# Mutating a minibinder against a Streptomyces toxin

The target was the toxin component of a Streptomyces toxin-antitoxin system.

Target sequence: MNASWSTRRAARRLAGAVTAQLGGPVPSRRLCEEMCRAMSRMRGGRPVDLRFVDFPPGTITGLALVREEGDLVLVERRTTGVQQVVAVGHELRHLTQDGHGRCADGAAVSARLLGEAGDVADVLDEVLRAMARDHAPNALEDDAELFGRTVGGLLLPYVADAVRRSGSGPRDGLLERIRTSLGPR

Starting binder sequence: MKKIYIYGFGGDGKPLVYLFKLLEKLENVSEEVVEKIKKDIKEVVDEIDDEEEAENLFMEIYEQTFLPYLV

The two are predicted to dock like this:
Amino acid sequence: MNASWSTRRAARRLAGAVTAQLGGPVPSRRLCEEMCRAMSRMRGGRPVDLRFVDFPPGTITGLALVREEGDLVLVERRTTGVQQVVAVGHELRHLTQDGHGRCADGAAVSARLLGEAGDVADVLDEVLRAMARDHAPNALEDDAELFGRTVGGLLLPYVADAVRRSGSGPRDGLLERIRTSLGPR
Amino acid sequence: MKKIYIYGFGGDGKPLVYLFKLLEKLENVSEEVVEKIKKDIKEVVDEIDDEEEAENLFMEIYEQTFLPYLV
């Protein structure tokens, strides 16, 4: 069985659902929102809320919380739009992996993440401590990573705030050498 | 009590290390090609003293070569 083909196929399905809602490039926030809406539709209307947050430096750039009342996806505010799309894709894939993540009790955690009771930074510390006891299988992380990268690549032409090249300098030679070495897709 | 399943995605804050790890995971790319790409990247990165400039180079490589390759 080719598990990576199945993952890429699911990524193509999500990306197609997103681009069907767009007439062209949009800001990355809009793309991330469309991704969450598409995932919600694919899952029978189960809510998928999205928030942009400041994670502690050097820790994580995306987070998914699967709850009874609906899902929450957090993404790093201070990175590129393309990285935000990749991170959201990664977390959305986890939502399809029900029951395999780290489990935490927390009406207080849910309330703070929803902005009802406190600083998001306090909740993130609690989440990071829970992740330190991480028992999630490596295969599920590899699957989510492949999914997020594939969706990111497919949606790349639609990221209006992607960095554009100047078209000159030594870095242009490097990028072309890498492309040549990788060869055709 | 409600249970919350937690998933996380993140780098270690060292973009070049992440880029090399990603390169090693690309399908249909031989070890010889991987090492050539690492060498090419390192030769340019070693000449960069500014951390922000190096991080920008990482983002360019990731966004303009690796991601398009995956589609």
């Amino acid at each position: 069985m080719n598990a990576s083909w199945s993952t890429r196929r699911a990524a193509r399905r999500l990306a197609g659902a997103v681009t069907a809602q767009l007439g062209g490039p949009v800001p990355s926030r809009r793309l991330c929102e469309e991704m969450c809406r598409a995932m919600s539709r694919m899952r029978g209307g189960r809510p998928v809320d999205l928030r942009f947050v400041d994670f502690p430096p050097g820790t994580i750039t995306g987070l998914a919380l699967v709850r009874e009342e609906g899902d929450l996806v957090l993404v790093e505010r201070r990175t590129t739009g393309v990285q935000q799309v990749v991170a959201v894709g990664h977390e959305l894939r986890h939502l399809t992996q029900d029951g395999h993540g780290r489990c935490a009790d927390g009406a207080a955690v849910s309330a703070r993440l929803l902005g009802e009771a406190g600083d998001v930074a306090d909740v993130l510390d609690e989440v990071l401590r829970a992740m330190a006891r991480d028992h999630a299988p490596n295969a599920l992380e590899d699957d989510a990573e492949l999914f997020g990268r594939t969706v990111g690549g497919l949606l790349l032409p639609y990221v209006a705030d992607a960095v554009r090249r100047s078209g000159s300098g030594p870095r242009d030679g490097l990028l072309e050498r890498i492309r040549t070495s990788l060869g055709p897709r | 009590m409600k249970k919350i399943y937690i998933y996380g995605f993140g780098g270690d804050g060292k973009p070049l290390v992440y880029l090399f790890k990603l390169l090693e995971k690309l399908e249909n790319v031989s070890e010889e090609v991987v090492e050539k790409i690492k060498k090419d990247i390192k030769e340019v990165v070693d000449e960069i003293d500014d951390e922000e400039e190096a991080e920008n180079l990482f983002m360019e490589i990731y966004e303009q070569t690796f991601l398009p390759y995956l589609v």

All structures, and all verdicts on how a mutation affected binding, were computed rather than measured.

## 1. K2I/D40M

Binder Lys2, just before the strand, only grazed the target, while Asp40 in helix 2 formed a salt bridge with target Arg177. Predicted affinity improved greatly over the starting design, and both mutations were kept.

Ile2 nestled against target Leu65, Gly106 and Ser110, and Met40 lay against Arg177. The strand changed register, pairing binder Lys3 with target Val66 and binder Tyr5 with target Ala64. A hydrophobic anchor may have favored this alignment, although neither mutation was tested alone.

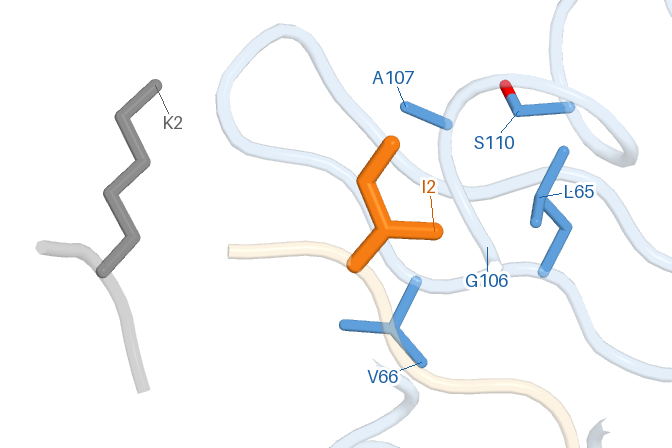
K2I with the old binder overlaid on the new pose: old side chain gray, new one orange, and target residues, including Leu65, Gly106 and Ser110, blue. The close-ups each come from a single predicted structure, whose polar contacts are dashed; the description keeps to bonds found in a majority of the models.

## 2. I4T/Y7F

In the strand, Ile4 contacted target Leu63, Leu65 and Met131, while Tyr7 paired with target Thr61 and Gly62 and rested against Ala87 and His90. I4T/Y7F was expected to weaken binding relative to the best design so far and was dropped.

The pose shifted, leaving both new residues with marginal contact and undoing strand pairing. Polar threonine may have suited the hydrophobic patch poorly, though the missing tyrosine hydroxyl could also have mattered.

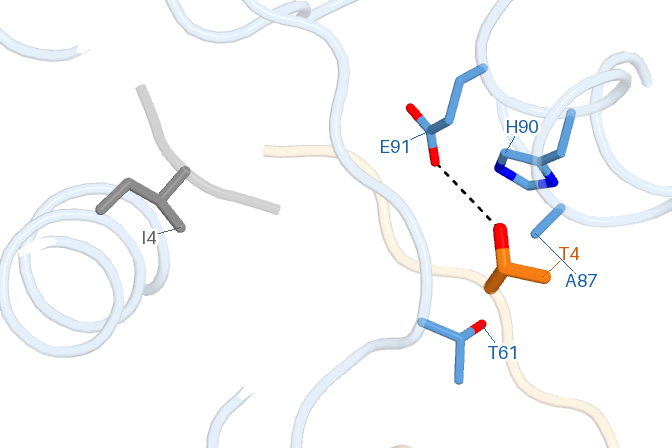
I4T near target Thr61 and Glu91, with the old binder overlaid on the new pose.

## 3. M59N/I61W

In helix 3, Met59 brushed target Thr79 and Gln83, and Ile61 sat against target Leu175 and Ile178. With M59N/I61W, the modelled binder appeared to bind far less tightly, and variant 1 stayed ahead.

No reliable pose emerged. Tryptophan may have been too bulky, or asparagine may have destabilized the helix.

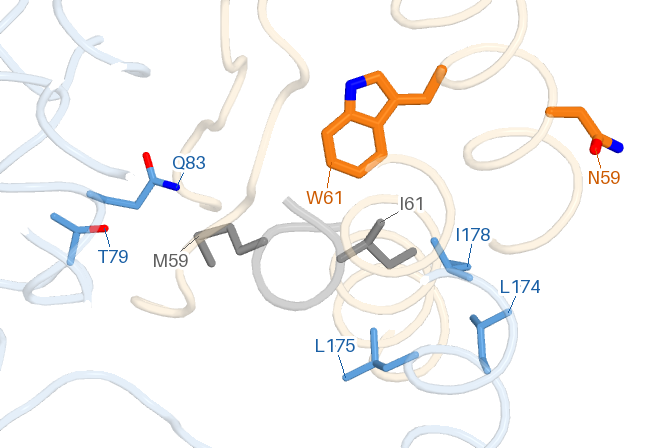
M59N/I61W overlaid on the earlier pose, near target Gln83, Leu175 and Ile178.

## 4. I6V/G8Y

Strand residue Ile6 contacted target Ile60, Leu63 and Met131, while Gly8, in the following loop, scarcely reached Ile60 and Thr61. According to the prediction, I6V/G8Y made the binder better at holding the target, and both mutations were carried forward.

Val6 kept the same partners, and Tyr8 lay against target Thr59 and Ile60. Its ring plausibly covered surface that glycine had left bare.

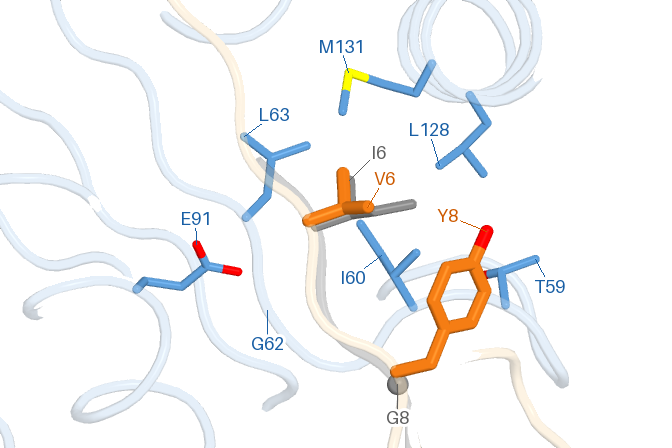
I6V/G8Y with target Thr59, Ile60, Leu63 and Met131.

## 5. Y5N/V6H

Binder Tyr5 paired with target Ala64 and contacted Val66 and His94, while binder Val6 occupied the patch around target Leu63. Computed affinity fell below that of the best design so far, and the pair was discarded.

Both replacements merely skimmed the target, and neighboring backbone bonds disappeared. These polar side chains probably lacked the hydrophobic surface needed to seat the strand.

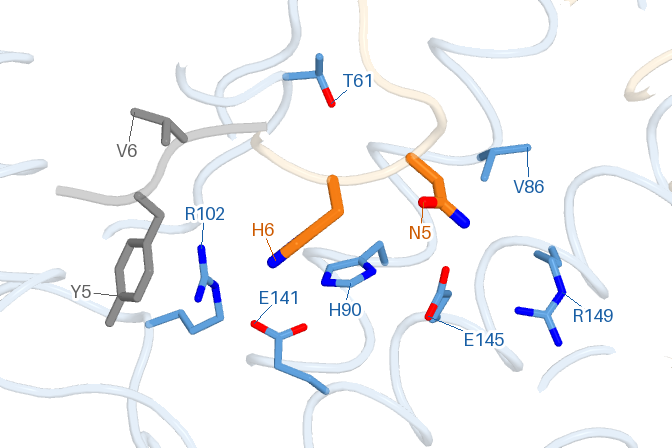
Y5N/V6H near target Thr61, His90 and Glu141, with the old binder overlaid on the new pose.

## 6. L26M/M40D

Binder loop residue Leu26 lightly touched target Leu182, and Met40 leaned on target Arg177. L26M/M40D was expected to strengthen binding and became the best design so far.

Met26 remained peripheral, Asp40 recovered its salt bridge to Arg177, and binder Lys36 gained a hydrogen bond to target Ser181. Charge pairing was a plausible explanation, which suggested that variant 1 had owed its gain more to Ile2, though a contribution from Met26 could not be excluded.

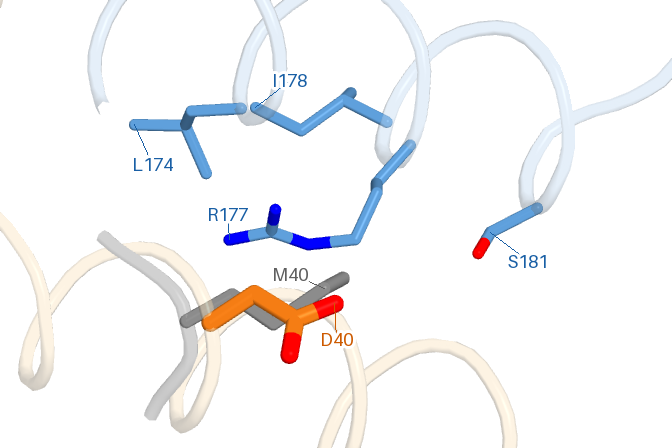
M40D with target Arg177 and Ser181.

## 7. Y18W/E60W

Tyr18 in helix 1 grazed target Glu145 and Arg149, and Glu60 in helix 3 grazed target Arg171 and Leu175. With both tryptophans, the binder was predicted to bind far less tightly, so neither was kept.

Trp60 gained contact with target Arg165 and Leu175, but binder Val6 and Tyr7 lost target Met131 and Val86, respectively. The added bulk may have disturbed the fit elsewhere.

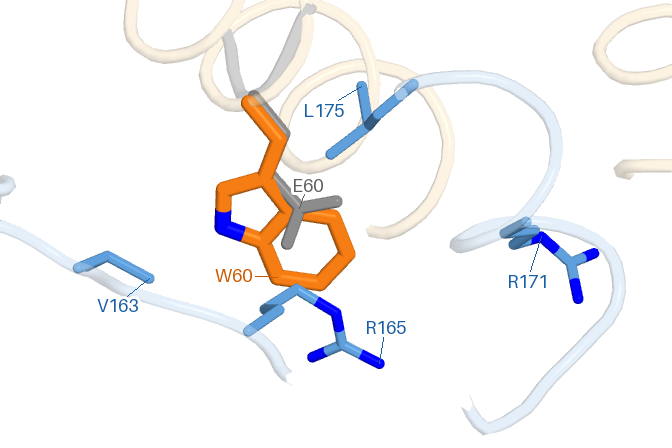
E60W with target Arg165, Arg171 and Leu175.

## 8. F66G/L70Y

Late in helix 3, Phe66 hardly reached target Ile178, and the Leu70 backbone hydrogen-bonded to target Arg8. The prediction made this variant far worse at holding the target, and it was set aside.

The binder could not be placed with confidence. Glycine may have loosened the helix and its internal packing, or tyrosine may have crowded the interface.

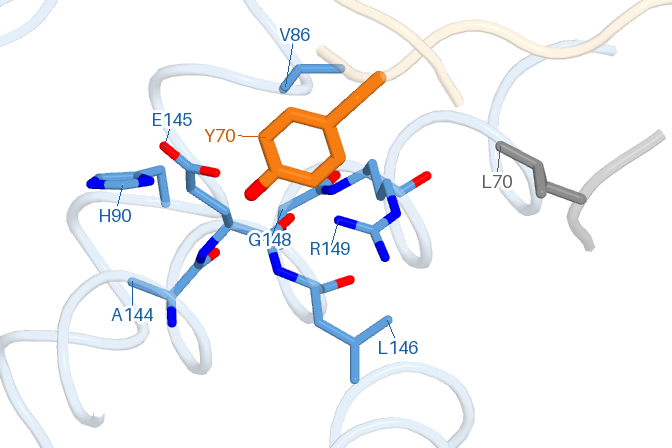
L70Y overlaid on the earlier pose, near target Glu145 and Arg149.

## 9. Y5T/F9E

Binder Tyr5 lay against target Ala64, Val66 and His94, and loop residue Phe9 against target Gln83. Predicted affinity diminished, leaving variant 6 in place.

In a shifted pose, Glu9 formed a salt bridge with target Arg102, but Thr5 made little contact and binder Ile4 left its leucine partners. As in variant 5, losing the ring at position 5 may have unseated the strand.

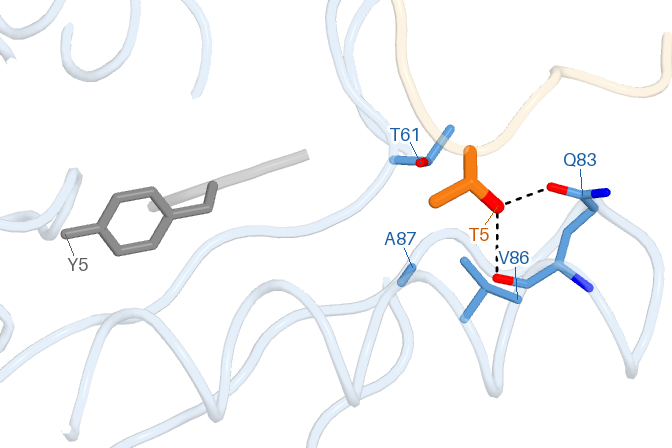
Y5T near target Thr61 and Gln83, with the old binder overlaid on the new pose.

## 10. Y69L/V71D

At the binder's C-terminus, Tyr69 contacted target Leu182 and Arg185, and Val71 contacted target Gly153 and Leu154. Y69L/V71D was expected to weaken binding greatly and was not retained.

The pose was too uncertain to interpret. Placing a charged aspartate on a nonpolar patch was one likely cost, and removing the aromatic ring another.

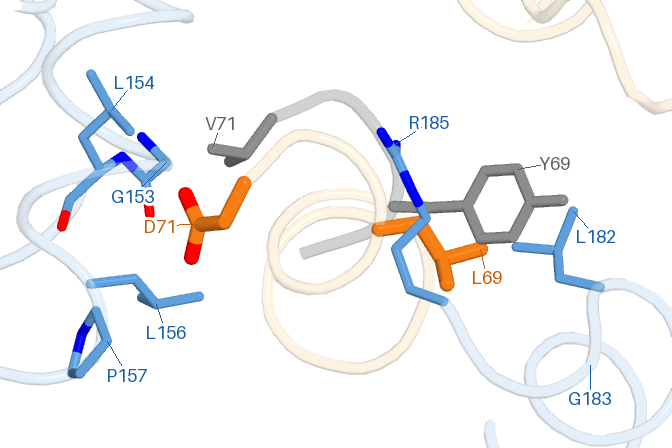
Y69L/V71D overlaid on the earlier pose, near target Leu154, Leu182 and Arg185.

## 11. E60W/Y62I

In helix 3, Glu60 made only glancing contact with target Arg171 and Leu175, as did Tyr62 with target Gln83, Val86 and Arg149. With E60W/Y62I, modelled binding appeared far less tight, and the pair was dropped.

No dependable pose was available to explain this. Trp60, shared with variant 7, was a suspect, but Tyr62 might also have supported the binder's fold.

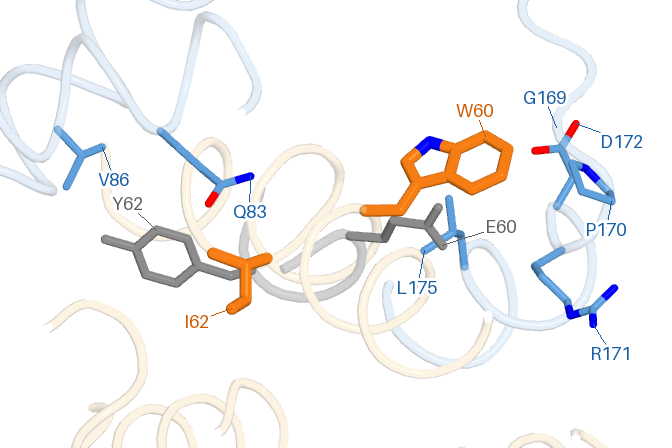
E60W/Y62I with target Gln83, Val86, Arg171 and Leu175.

## 12. F9R/I61V

Binder Phe9 rested on target Gln83, and binder Ile61 on target Leu175 and Ile178. According to the prediction, F9R/I61V held the target less well, so variant 6 stood.

Both replacements kept those partners, and Arg9 added target Thr61, but binder Leu57 lost target Leu174. The smaller valine perhaps fitted less snugly, although the contacts gave no clear cause.

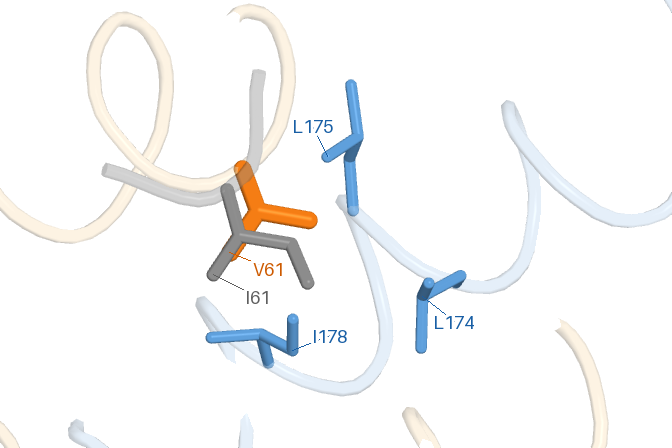
I61V with target Leu174, Leu175 and Ile178.

## 13. K3L/E63D

Strand residue Lys3 paired with target Val66 and touched Gly101, while Glu63 in helix 3 hydrogen-bonded to target Thr80 and Gln83. Computed affinity dropped sharply against the best design so far, and neither mutation was adopted.

Asp63 preserved its hydrogen bonds, whereas Leu3 lost the pairing and only brushed target Arg102. Disruption of the strand therefore seemed the likelier cause.

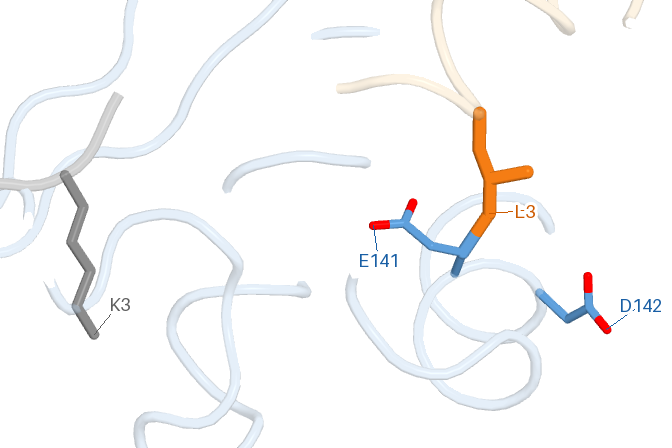
K3L near target Glu141 and Asp142, with the old binder overlaid on the new pose.

## 14. Y7T/E60V

Binder Tyr7 paired with target Thr61 and Gly62 and contacted Val86, Ala87 and His90, while binder Glu60 skirted target Arg171 and Leu175. The expected effect was much weaker binding, and the variant was discarded.

Val60 settled against Leu175, but Thr7 kept only a faint contact with Thr61. Threonine was probably too small to replace the ring, though losing Glu60 may have contributed.

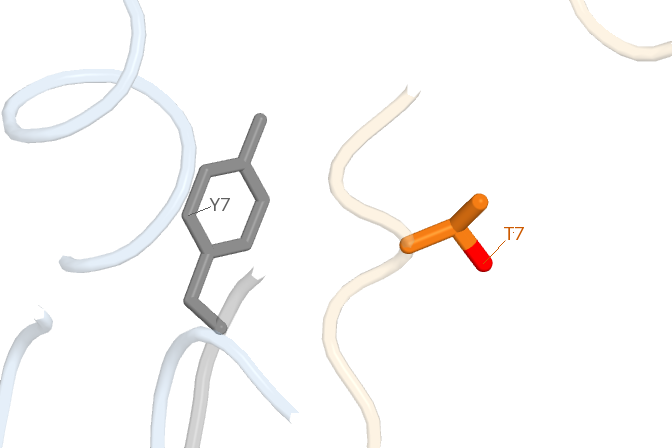
Y7T with the old binder overlaid on the new pose and no target residue near enough to draw.

## 15. I41V/Y69E

Ile41 in helix 2 contacted target Ile178, and Tyr69 in helix 3 lay against target Leu182 and Arg185. With I41V/Y69E, the binder was predicted to bind less tightly, and the mutations were not kept.

Val41 scarcely reached Ile178, and Glu69 formed a salt bridge with Arg185 but lost Leu182. The new charge pair apparently did not repay the lost hydrophobic contact.

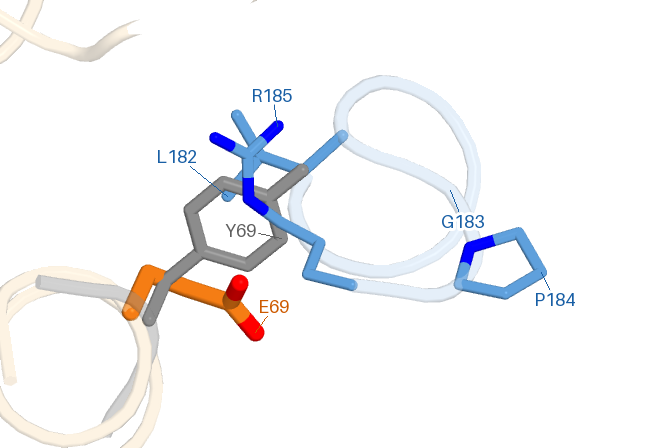
Y69E with target Leu182 and Arg185.

## The final design

Variant 6 was the best overall, carrying K2I/I6V/G8Y/L26M relative to the start. Its predicted binding was far better than the starting design's, and its interface was modelled with confidence.

Final sequence: MIKIYVYYFGGDGKPLVYLFKLLEKMENVSEEVVEKIKKDIKEVVDEIDDEEEAENLFMEIYEQTFLPYLV

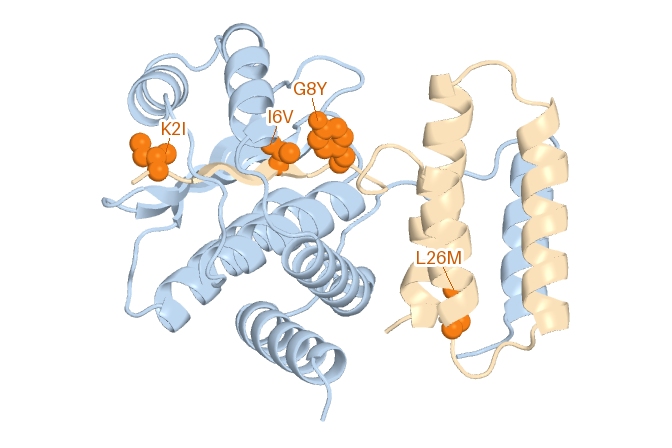
The final complex, with the target pale blue, the binder pale orange and side chains differing from the start as orange spheres.

## What this target wants from a binder

The predictions favored a binder strand paired with target Thr61, Gly62, Ala64 and Val66. It carried aliphatic side chains at positions 2, 4 and 6, lysine at 3, and tyrosines at 5, 7 and 8. Beyond the strand, they favored hydrophobic binder residues Ile41, Ile61 and Tyr69 along target Leu175, Ile178 and Leu182, with Val71 against target Leu154 and acidic Asp40 opposite target Arg177.

They disfavored variants that made these hydrophobic anchors small or polar, even when a salt bridge resulted, and those that replaced Glu60 or put tryptophan or glycine into helix 3. Because mutations came in pairs, each single-position preference remained an inference.